# Reading a nanobody's interface with flagellar FliJ

The starting design is a nanobody that rests its three binding loops, CDR1 to CDR3, against a helical surface of the flagellar protein FliJ from Bacillaceae.

Target sequence: MVNPFRFQKIMDVKENEKEQSLAEYNQSVNDFENVANKLYDSLKQKEVLEETTLARLNSGMSVQEIRHYQQFVSNIEKTITHYQKLVQLTRNRMNEKQMKLMQKNIEVKKYEKLKEKQLEQYILATKHSENKQMDDLSIQSYMYRGS

Starting design: EVQLLESGGGEVQPGGSLRLSCAASGFVILVAELSWYRQAPGKQREWVSTISIDGTTHYAESVKGRFTISRDNAKNTLYLQMSSLRAEDTAVYYCAAGWNWLDPDTVPNPGLYNYWGQGTLVTVKP

Here is the predicted structure of the unmutated complex.
Amino acid sequence: MVNPFRFQKIMDVKENEKEQSLAEYNQSVNDFENVANKLYDSLKQKEVLEETTLARLNSGMSVQEIRHYQQFVSNIEKTITHYQKLVQLTRNRMNEKQMKLMQKNIEVKKYEKLKEKQLEQYILATKHSENKQMDDLSIQSYMYRGS
Amino acid sequence: EVQLLESGGGEVQPGGSLRLSCAASGFVILVAELSWYRQAPGKQREWVSTISIDGTTHYAESVKGRFTISRDNAKNTLYLQMSSLRAEDTAVYYCAAGWNWLDPDTVPNPGLYNYWGQGTLVTVKP
Repeated sequence: MVNPFRFQKIMDVKENEKEQSLAEYNQSVNDFENVANKLYDSLKQKEVLEETTLARLNSGMSVQEIRHYQQFVSNIEKTITHYQKLVQLTRNRMNEKQMKLMQKNIEVKKYEKLKEKQLEQYILATKHSENKQMDDLSIQSYMYRGS
Repeated sequence: EVQLLESGGGEVQPGGSLRLSCAASGFVILVAELSWYRQAPGKQREWVSTISIDGTTHYAESVKGRFTISRDNAKNTLYLQMSSLRAEDTAVYYCAAGWNWLDPDTVPNPGLYNYWGQGTLVTVKP
């Protein structure tokens, strides 16, 4: 590299930190989705049970069947309550990881801007040096003929 | 698995009405930020409306007063009621779900949504 970036090692560290934050965010999204799917499945399970029980009531349920139904619904409702709490917890963790990722991305963007500025200044300085060299050669050529 | 399926598109006369539906499976719609987007031929995908997790609704200026977003928790379905339709409303309409709260001032960024439907075509005849 003809013009090494002054802060390249620091920029590389920040890029690695951003990549790690991205992986943590992606994991937190997966965690939320797993909980959201389990909540959905539990609600569907309760809906099916309620539909099945309505059909059984029309054809007659024993006292023992009613007690088993009530216990099973109670367990499903506890499961639903559990996953509702986990939805809140996993969303909060996902928001935290998203904010950390955004912060790391801002840090990387700062160094990208500095790298662009350093390149622009190098290009301008090289162009200025070339223009001065051409001007000097032109003046020397004129003076040599007149001298 | 998370799926979104739009329906209700079709052909309608100017000034007419349509109701779009987006049936969700694999998650309860109350846990998600839900939006409608549209894409006309040769144009970029355009944000139309959002219903946030807390139930707050937001609309693009071009549809405000004409479109109403809503959801039905029992059917796990998102709706878009469209009224006073115009030729410029012709587009493929998409529903989208996002897991994080979306800032209404930055909502037009489609990269903030985790899942998208296949789309339903709405045609408003000239």

All structures and binding outcomes here are computed, not measured. Numbering is sequential along each chain, without an antibody scheme.

In CDR1, V28 lies against target L39 and Y40, while V31 meets target F32 and V87 and forms a backbone hydrogen bond with R91. CDR2's I53 also touches that arginine. In CDR3, W99 sits against target F32, E33 and M94, N100 hydrogen-bonds to target Q98, and Y115 to target E33. Each mutant is compared with the parent sequence, meaning the best design so far.

## 1. N100H

Can histidine stand in for this CDR3 asparagine?

Prediction: N100H ranks worse. Asparagine touches target M94 and hydrogen-bonds to Q98, whereas the mutant cannot be placed reliably. The bulkier ring may not reproduce that bond's geometry.

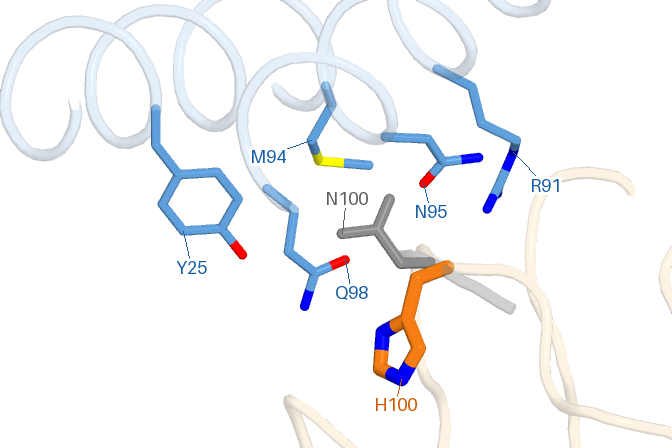
N100H, with the old side chain gray, the new one orange, and target residues including M94 and Q98 blue. Here and below, any dashes link polar atoms that lie close in one sampled model; the text follows the consensus of the predictions, so the two can differ.

## 2. N100G

What if the same position has no side chain?

Prediction: N100G is far less likely to bind, by the model. No dependable pose emerges, plausibly because glycine removes the amide that bonds to target Q98 and loosens the loop.

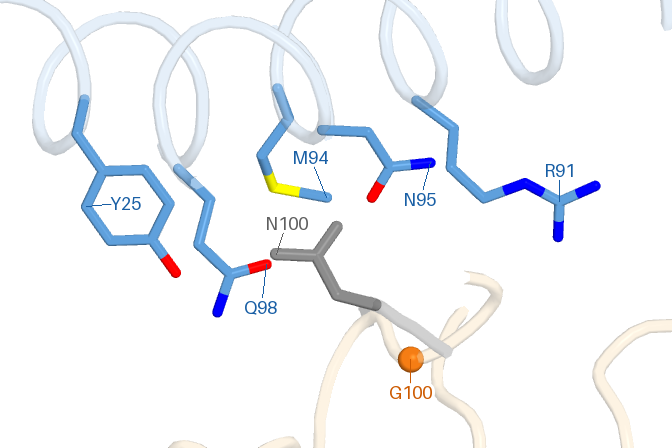
N100G near target M94, N95 and Q98.

## 3. W99R

How does arginine compare with this CDR3 tryptophan?

Prediction: W99R scores below the parent sequence. Tryptophan covers target F32, E33 and M94, while the mutant's placement is uncertain. Arginine could pair with the glutamate, but this largely nonpolar patch seems to prefer a ring.

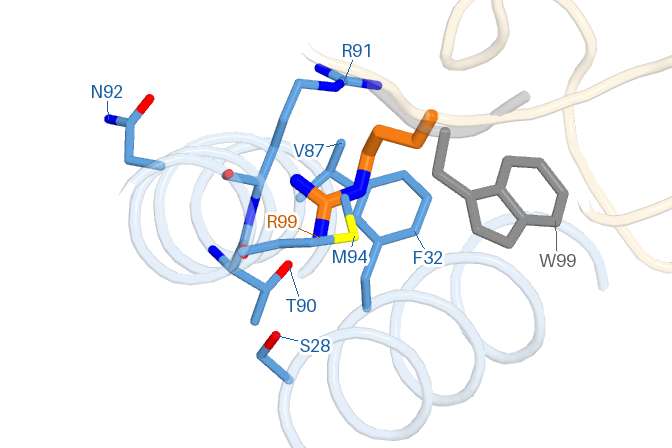
W99R laid onto the parent's pose, near target F32, R91 and M94.

## 4. G26L

What does leucine do in place of this CDR1 glycine?

Prediction: With G26L, predicted binding is much weaker. Glycine only grazes target A36, N37 and Y40, and the mutant finds no convincing fit. Leucine may crowd the loop or disfavor a backbone shape that glycine allows.

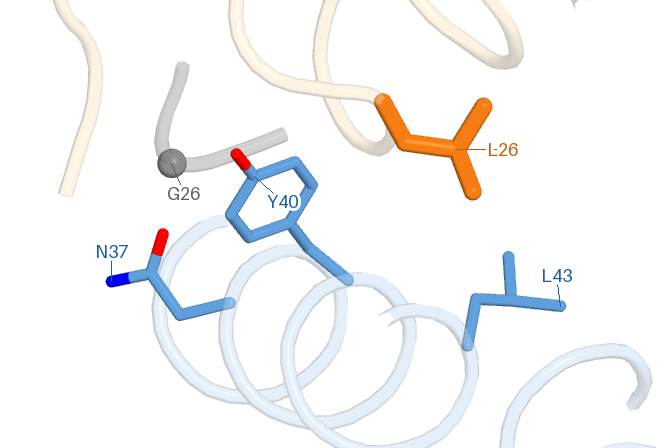
G26L overlaid on the parent's pose, with target N37, Y40 and L43.

## 5. W99Y

What about a smaller aromatic at binder position 99?

Prediction: W99Y ranks far better and becomes the parent sequence. Tyrosine keeps the contacts with target F32, E33 and M94, the hydrogen bond to E33 and the backbone bond with R91, and also reaches V29.

The pose shifts too. Binder V28 and V31 gain target A36, and binder L30 gains target L39. Meanwhile, binder V31, N100 and Y115 stop packing against target V87, M94 and E33, respectively. The smaller ring may let the loops settle more comfortably together.

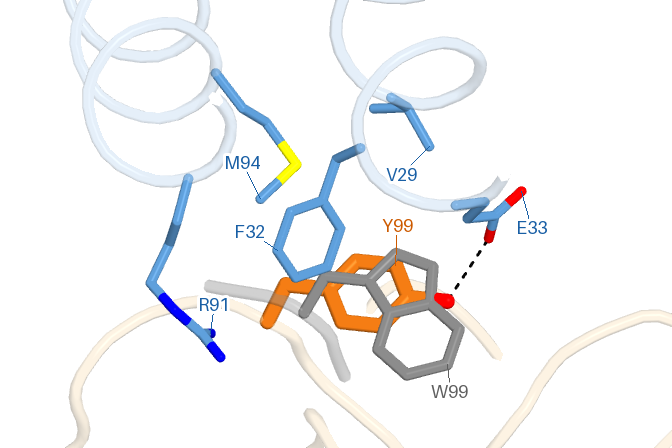
W99Y among target V29, F32, E33, R91 and M94.

## 6. L30H

Does histidine suit this CDR1 position?

Prediction: The modelled interaction gets much weaker with L30H. Leucine nestles against target L39, Y40 and L43, a hydrophobic patch that probably suits a polar ring poorly. The mutant has no reliable placement.

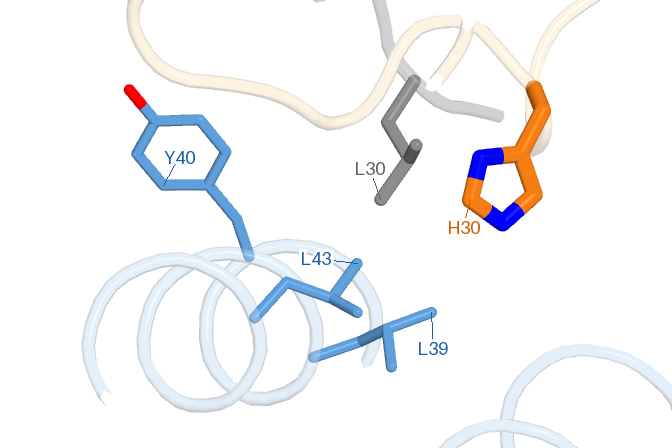
L30H beside target L39, Y40 and L43.

## 7. Y115N

Can asparagine take over from this CDR3 tyrosine?

Prediction: Y115N scores far below the parent sequence. Tyrosine hydrogen-bonds to target E33, and the swap leaves the pose uncertain. Asparagine can also donate a hydrogen bond, but is probably too short here.

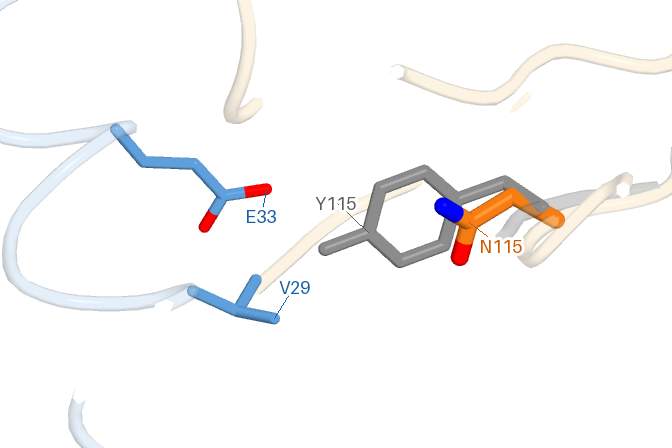
Y115N laid onto the parent's pose, with target V29 and E33.

## 8. N100L

How does a nonpolar side chain fare at binder position 100?

Prediction: N100L ranks far worse. Leucine lies against target M94, N95 and Q98, but loses asparagine's hydrogen bond to Q98. Together with the histidine and glycine mutants, this suggests that a compact amide matters more here than extra packing.

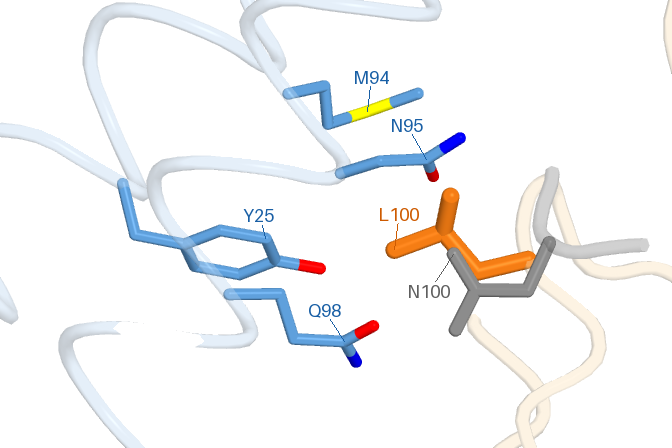
N100L with target M94, N95 and Q98.

## 9. V31F

What follows from enlarging this CDR1 valine to phenylalanine?

Prediction: V31F is less likely to bind, by the model. The ring keeps valine's contacts with target F32 and A36 and adds L39 and V87, while the backbone bond with R91 remains. Binder N73 gains a backbone bond with target Y40, and binder Y115 regains packing against target E33, but binder L30 loses target L39. Crowding is possible, though the contacts do not explain the drop.

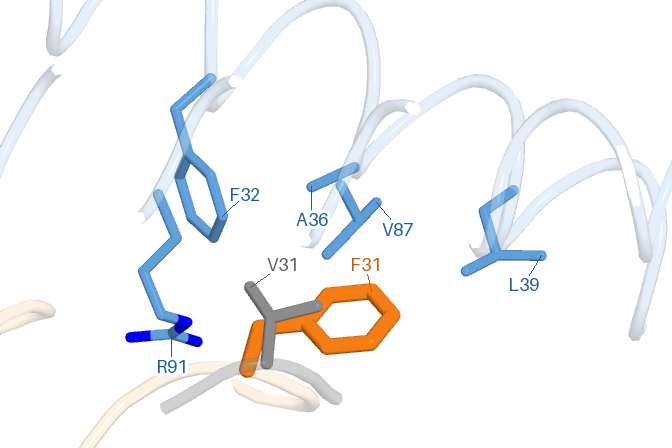
V31F among target F32, A36, L39, V87 and R91.

## 10. V28P

What happens when proline replaces another CDR1 valine?

Prediction: Predicted binding is stronger with V28P, which joins W99Y in the parent sequence. Proline keeps the contacts with target A36 and Y40 and adds N37. Binder G26 gains a backbone hydrogen bond with target N37, although binder L30 loses target L39. Proline restricts the backbone and may hold the loop in a shape that matches the helix.

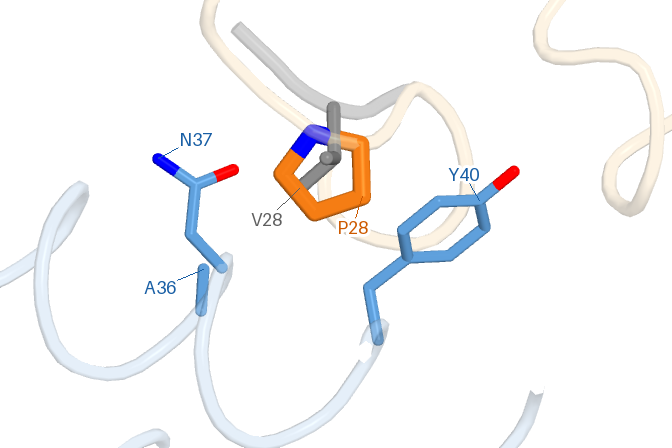
V28P beside target A36, N37 and Y40.

## 11. I53S

Does a swap to serine matter in CDR2?

Prediction: I53S scores far below the parent sequence. Isoleucine now only brushes target R91, and serine makes no lasting target contact. So small a contact hardly explains the loss; isoleucine may also support the neighboring loops.

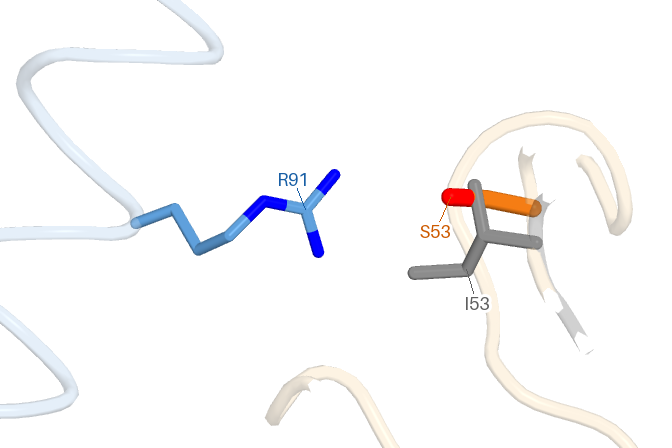
I53S near target R91.

## 12. V31E

How does a negative charge fare at binder position 31?

Prediction: V31E makes the modelled interaction much weaker. Valine rests on target F32 and A36, while the mutant lacks a trustworthy pose. Burying a charge there probably costs more than nearby target R91 can repay. With phenylalanine also disfavored, the site seems to prefer something small and nonpolar.

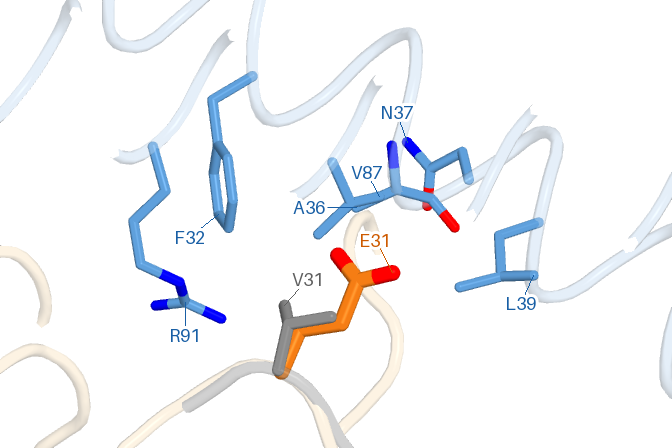
V31E overlaid on the parent's pose, near target F32, A36 and R91.

## 13. P108T

What does threonine do in place of this CDR3 proline?

Prediction: P108T ranks about the same and is not carried forward. Neither residue touches the target consistently, which probably explains the tolerance.

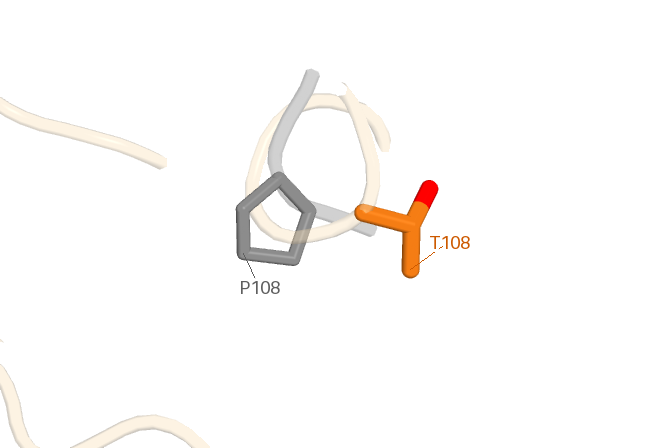
P108T, with no target residue close enough to be drawn.

## 14. P28N

Can asparagine serve at binder position 28?

Prediction: By the model, P28N is far less likely to bind. Proline fits against target A36, N37 and Y40, but the mutant's placement is unresolved. Asparagine lacks the nonpolar surface and backbone restraint of proline or valine, and either could matter.

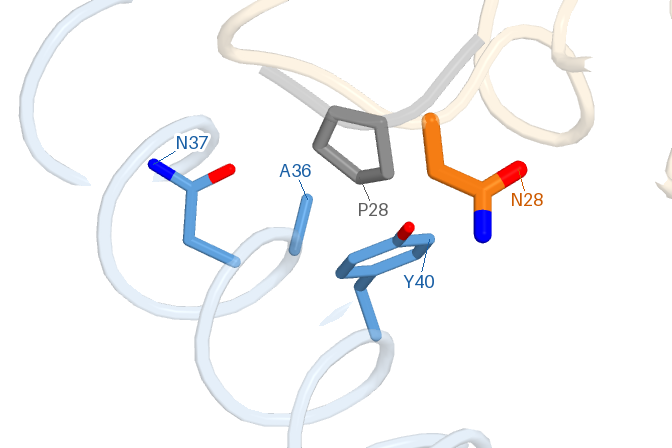
P28N with target A36, N37 and Y40.

## 15. L30D

What about aspartate at binder position 30?

Prediction: L30D ranks far worse. Leucine still leans on target Y40, whereas the mutant has no well-defined pose. As with histidine, the likely problem is a polar group facing a hydrophobic surface.

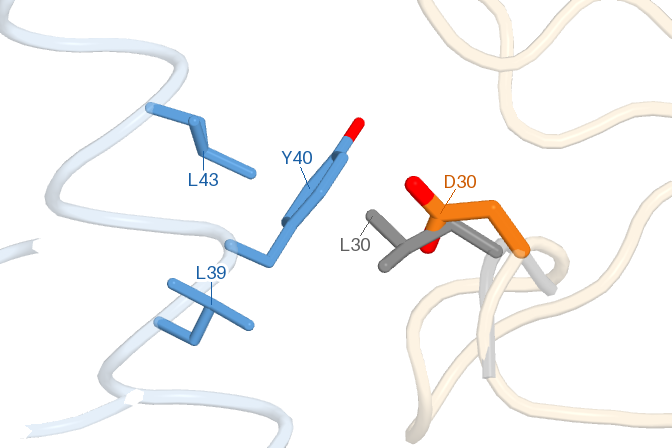
L30D laid onto the parent's pose, beside target L39, Y40 and L43.

## 16. N114S

Is serine interchangeable with this CDR3 asparagine?

Prediction: Predicted binding is far weaker for N114S. Asparagine hydrogen-bonds to target Y25, and the mutant cannot be positioned with confidence. Serine is also polar but may fall short of that partner.

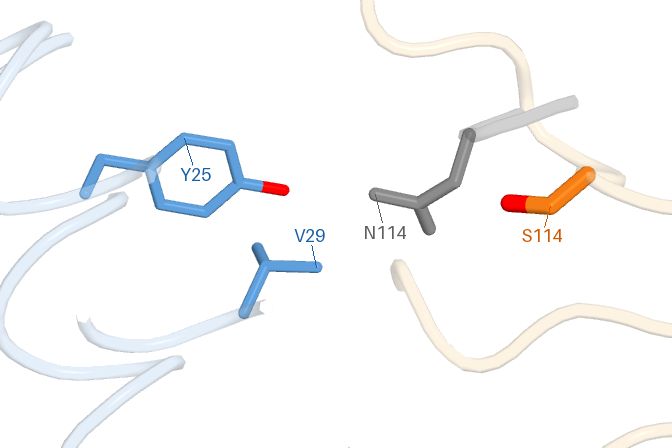
N114S near target Y25 and V29.

## 17. L102N

What if this CDR3 leucine turns polar?

Prediction: L102N scores far below the parent sequence. Leucine merely skims target N95, Q98 and M99, yet the mutant has no dependable pose. These contacts leave the large effect unexplained, though leucine may help shape the loop.

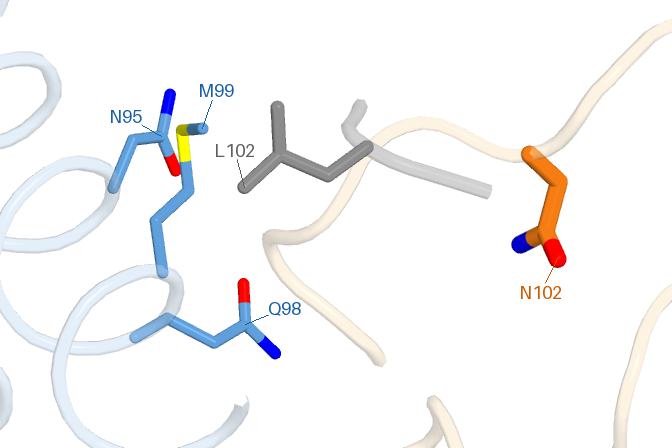
L102N overlaid on the parent's pose, with target N95, Q98 and M99.

## 18. Y99R

How does arginine compare with tyrosine at binder position 99?

Prediction: The modelled interaction gets far weaker with Y99R. Tyrosine spans target V29, F32, E33 and M94 while hydrogen-bonding to E33, and the mutant finds no clear fit. As with W99R, charge seems a poor substitute for aromatic packing.

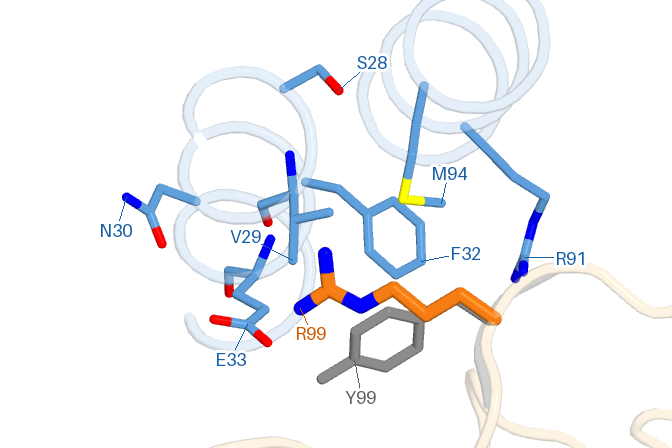
Y99R laid onto the parent's pose, near target V29, F32, E33 and M94.

## The best design and what FliJ favors

The best design carries V28P and W99Y. It ranks far better than the start, and its predicted interface is moderately confident.

Final sequence: EVQLLESGGGEVQPGGSLRLSCAASGFPILVAELSWYRQAPGKQREWVSTISIDGTTHYAESVKGRFTISRDNAKNTLYLQMSSLRAEDTAVYYCAAGYNWLDPDTVPNPGLYNYWGQGTLVTVKP

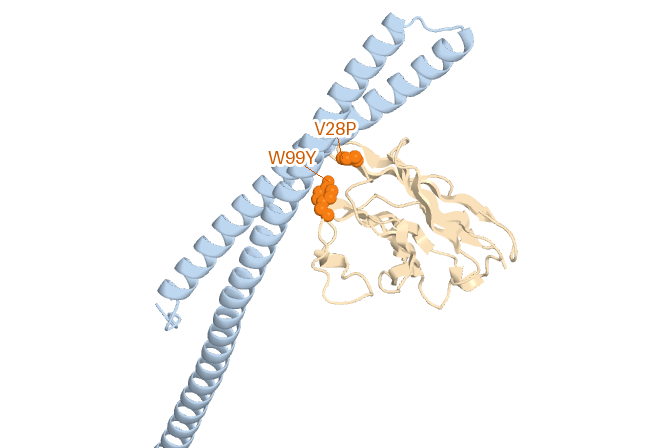
The final complex, with the target pale blue, the binder pale orange, and the V28P and W99Y side chains as orange spheres.

In CDR3, the predictions favor an aromatic at position 99, with tyrosine ahead of tryptophan, covering target V29, F32 and M94 and bonding to E33. They also favor polar groups with enough reach: binder Y115 for target E33, and binder N114 for target Y25.

In CDR1, they favor nonpolar side chains of modest size: P28 against target A36, N37 and Y40, L30 against target Y40, and V31 against target F32 and A36. Backbone hydrogen bonds link binder G26 to target N37, binder V31 and Y99 to target R91, and framework A74 to target Y40. Binder W101 also rests on target R91, though it and A74 are untested.

The predictions argue against charge at binder positions 30, 31 and 99, polar swaps at 28 and 30, and extra bulk at 26 and 31. They also favor keeping binder I53, N100 and L102, even though these are not among the final design's main contacts.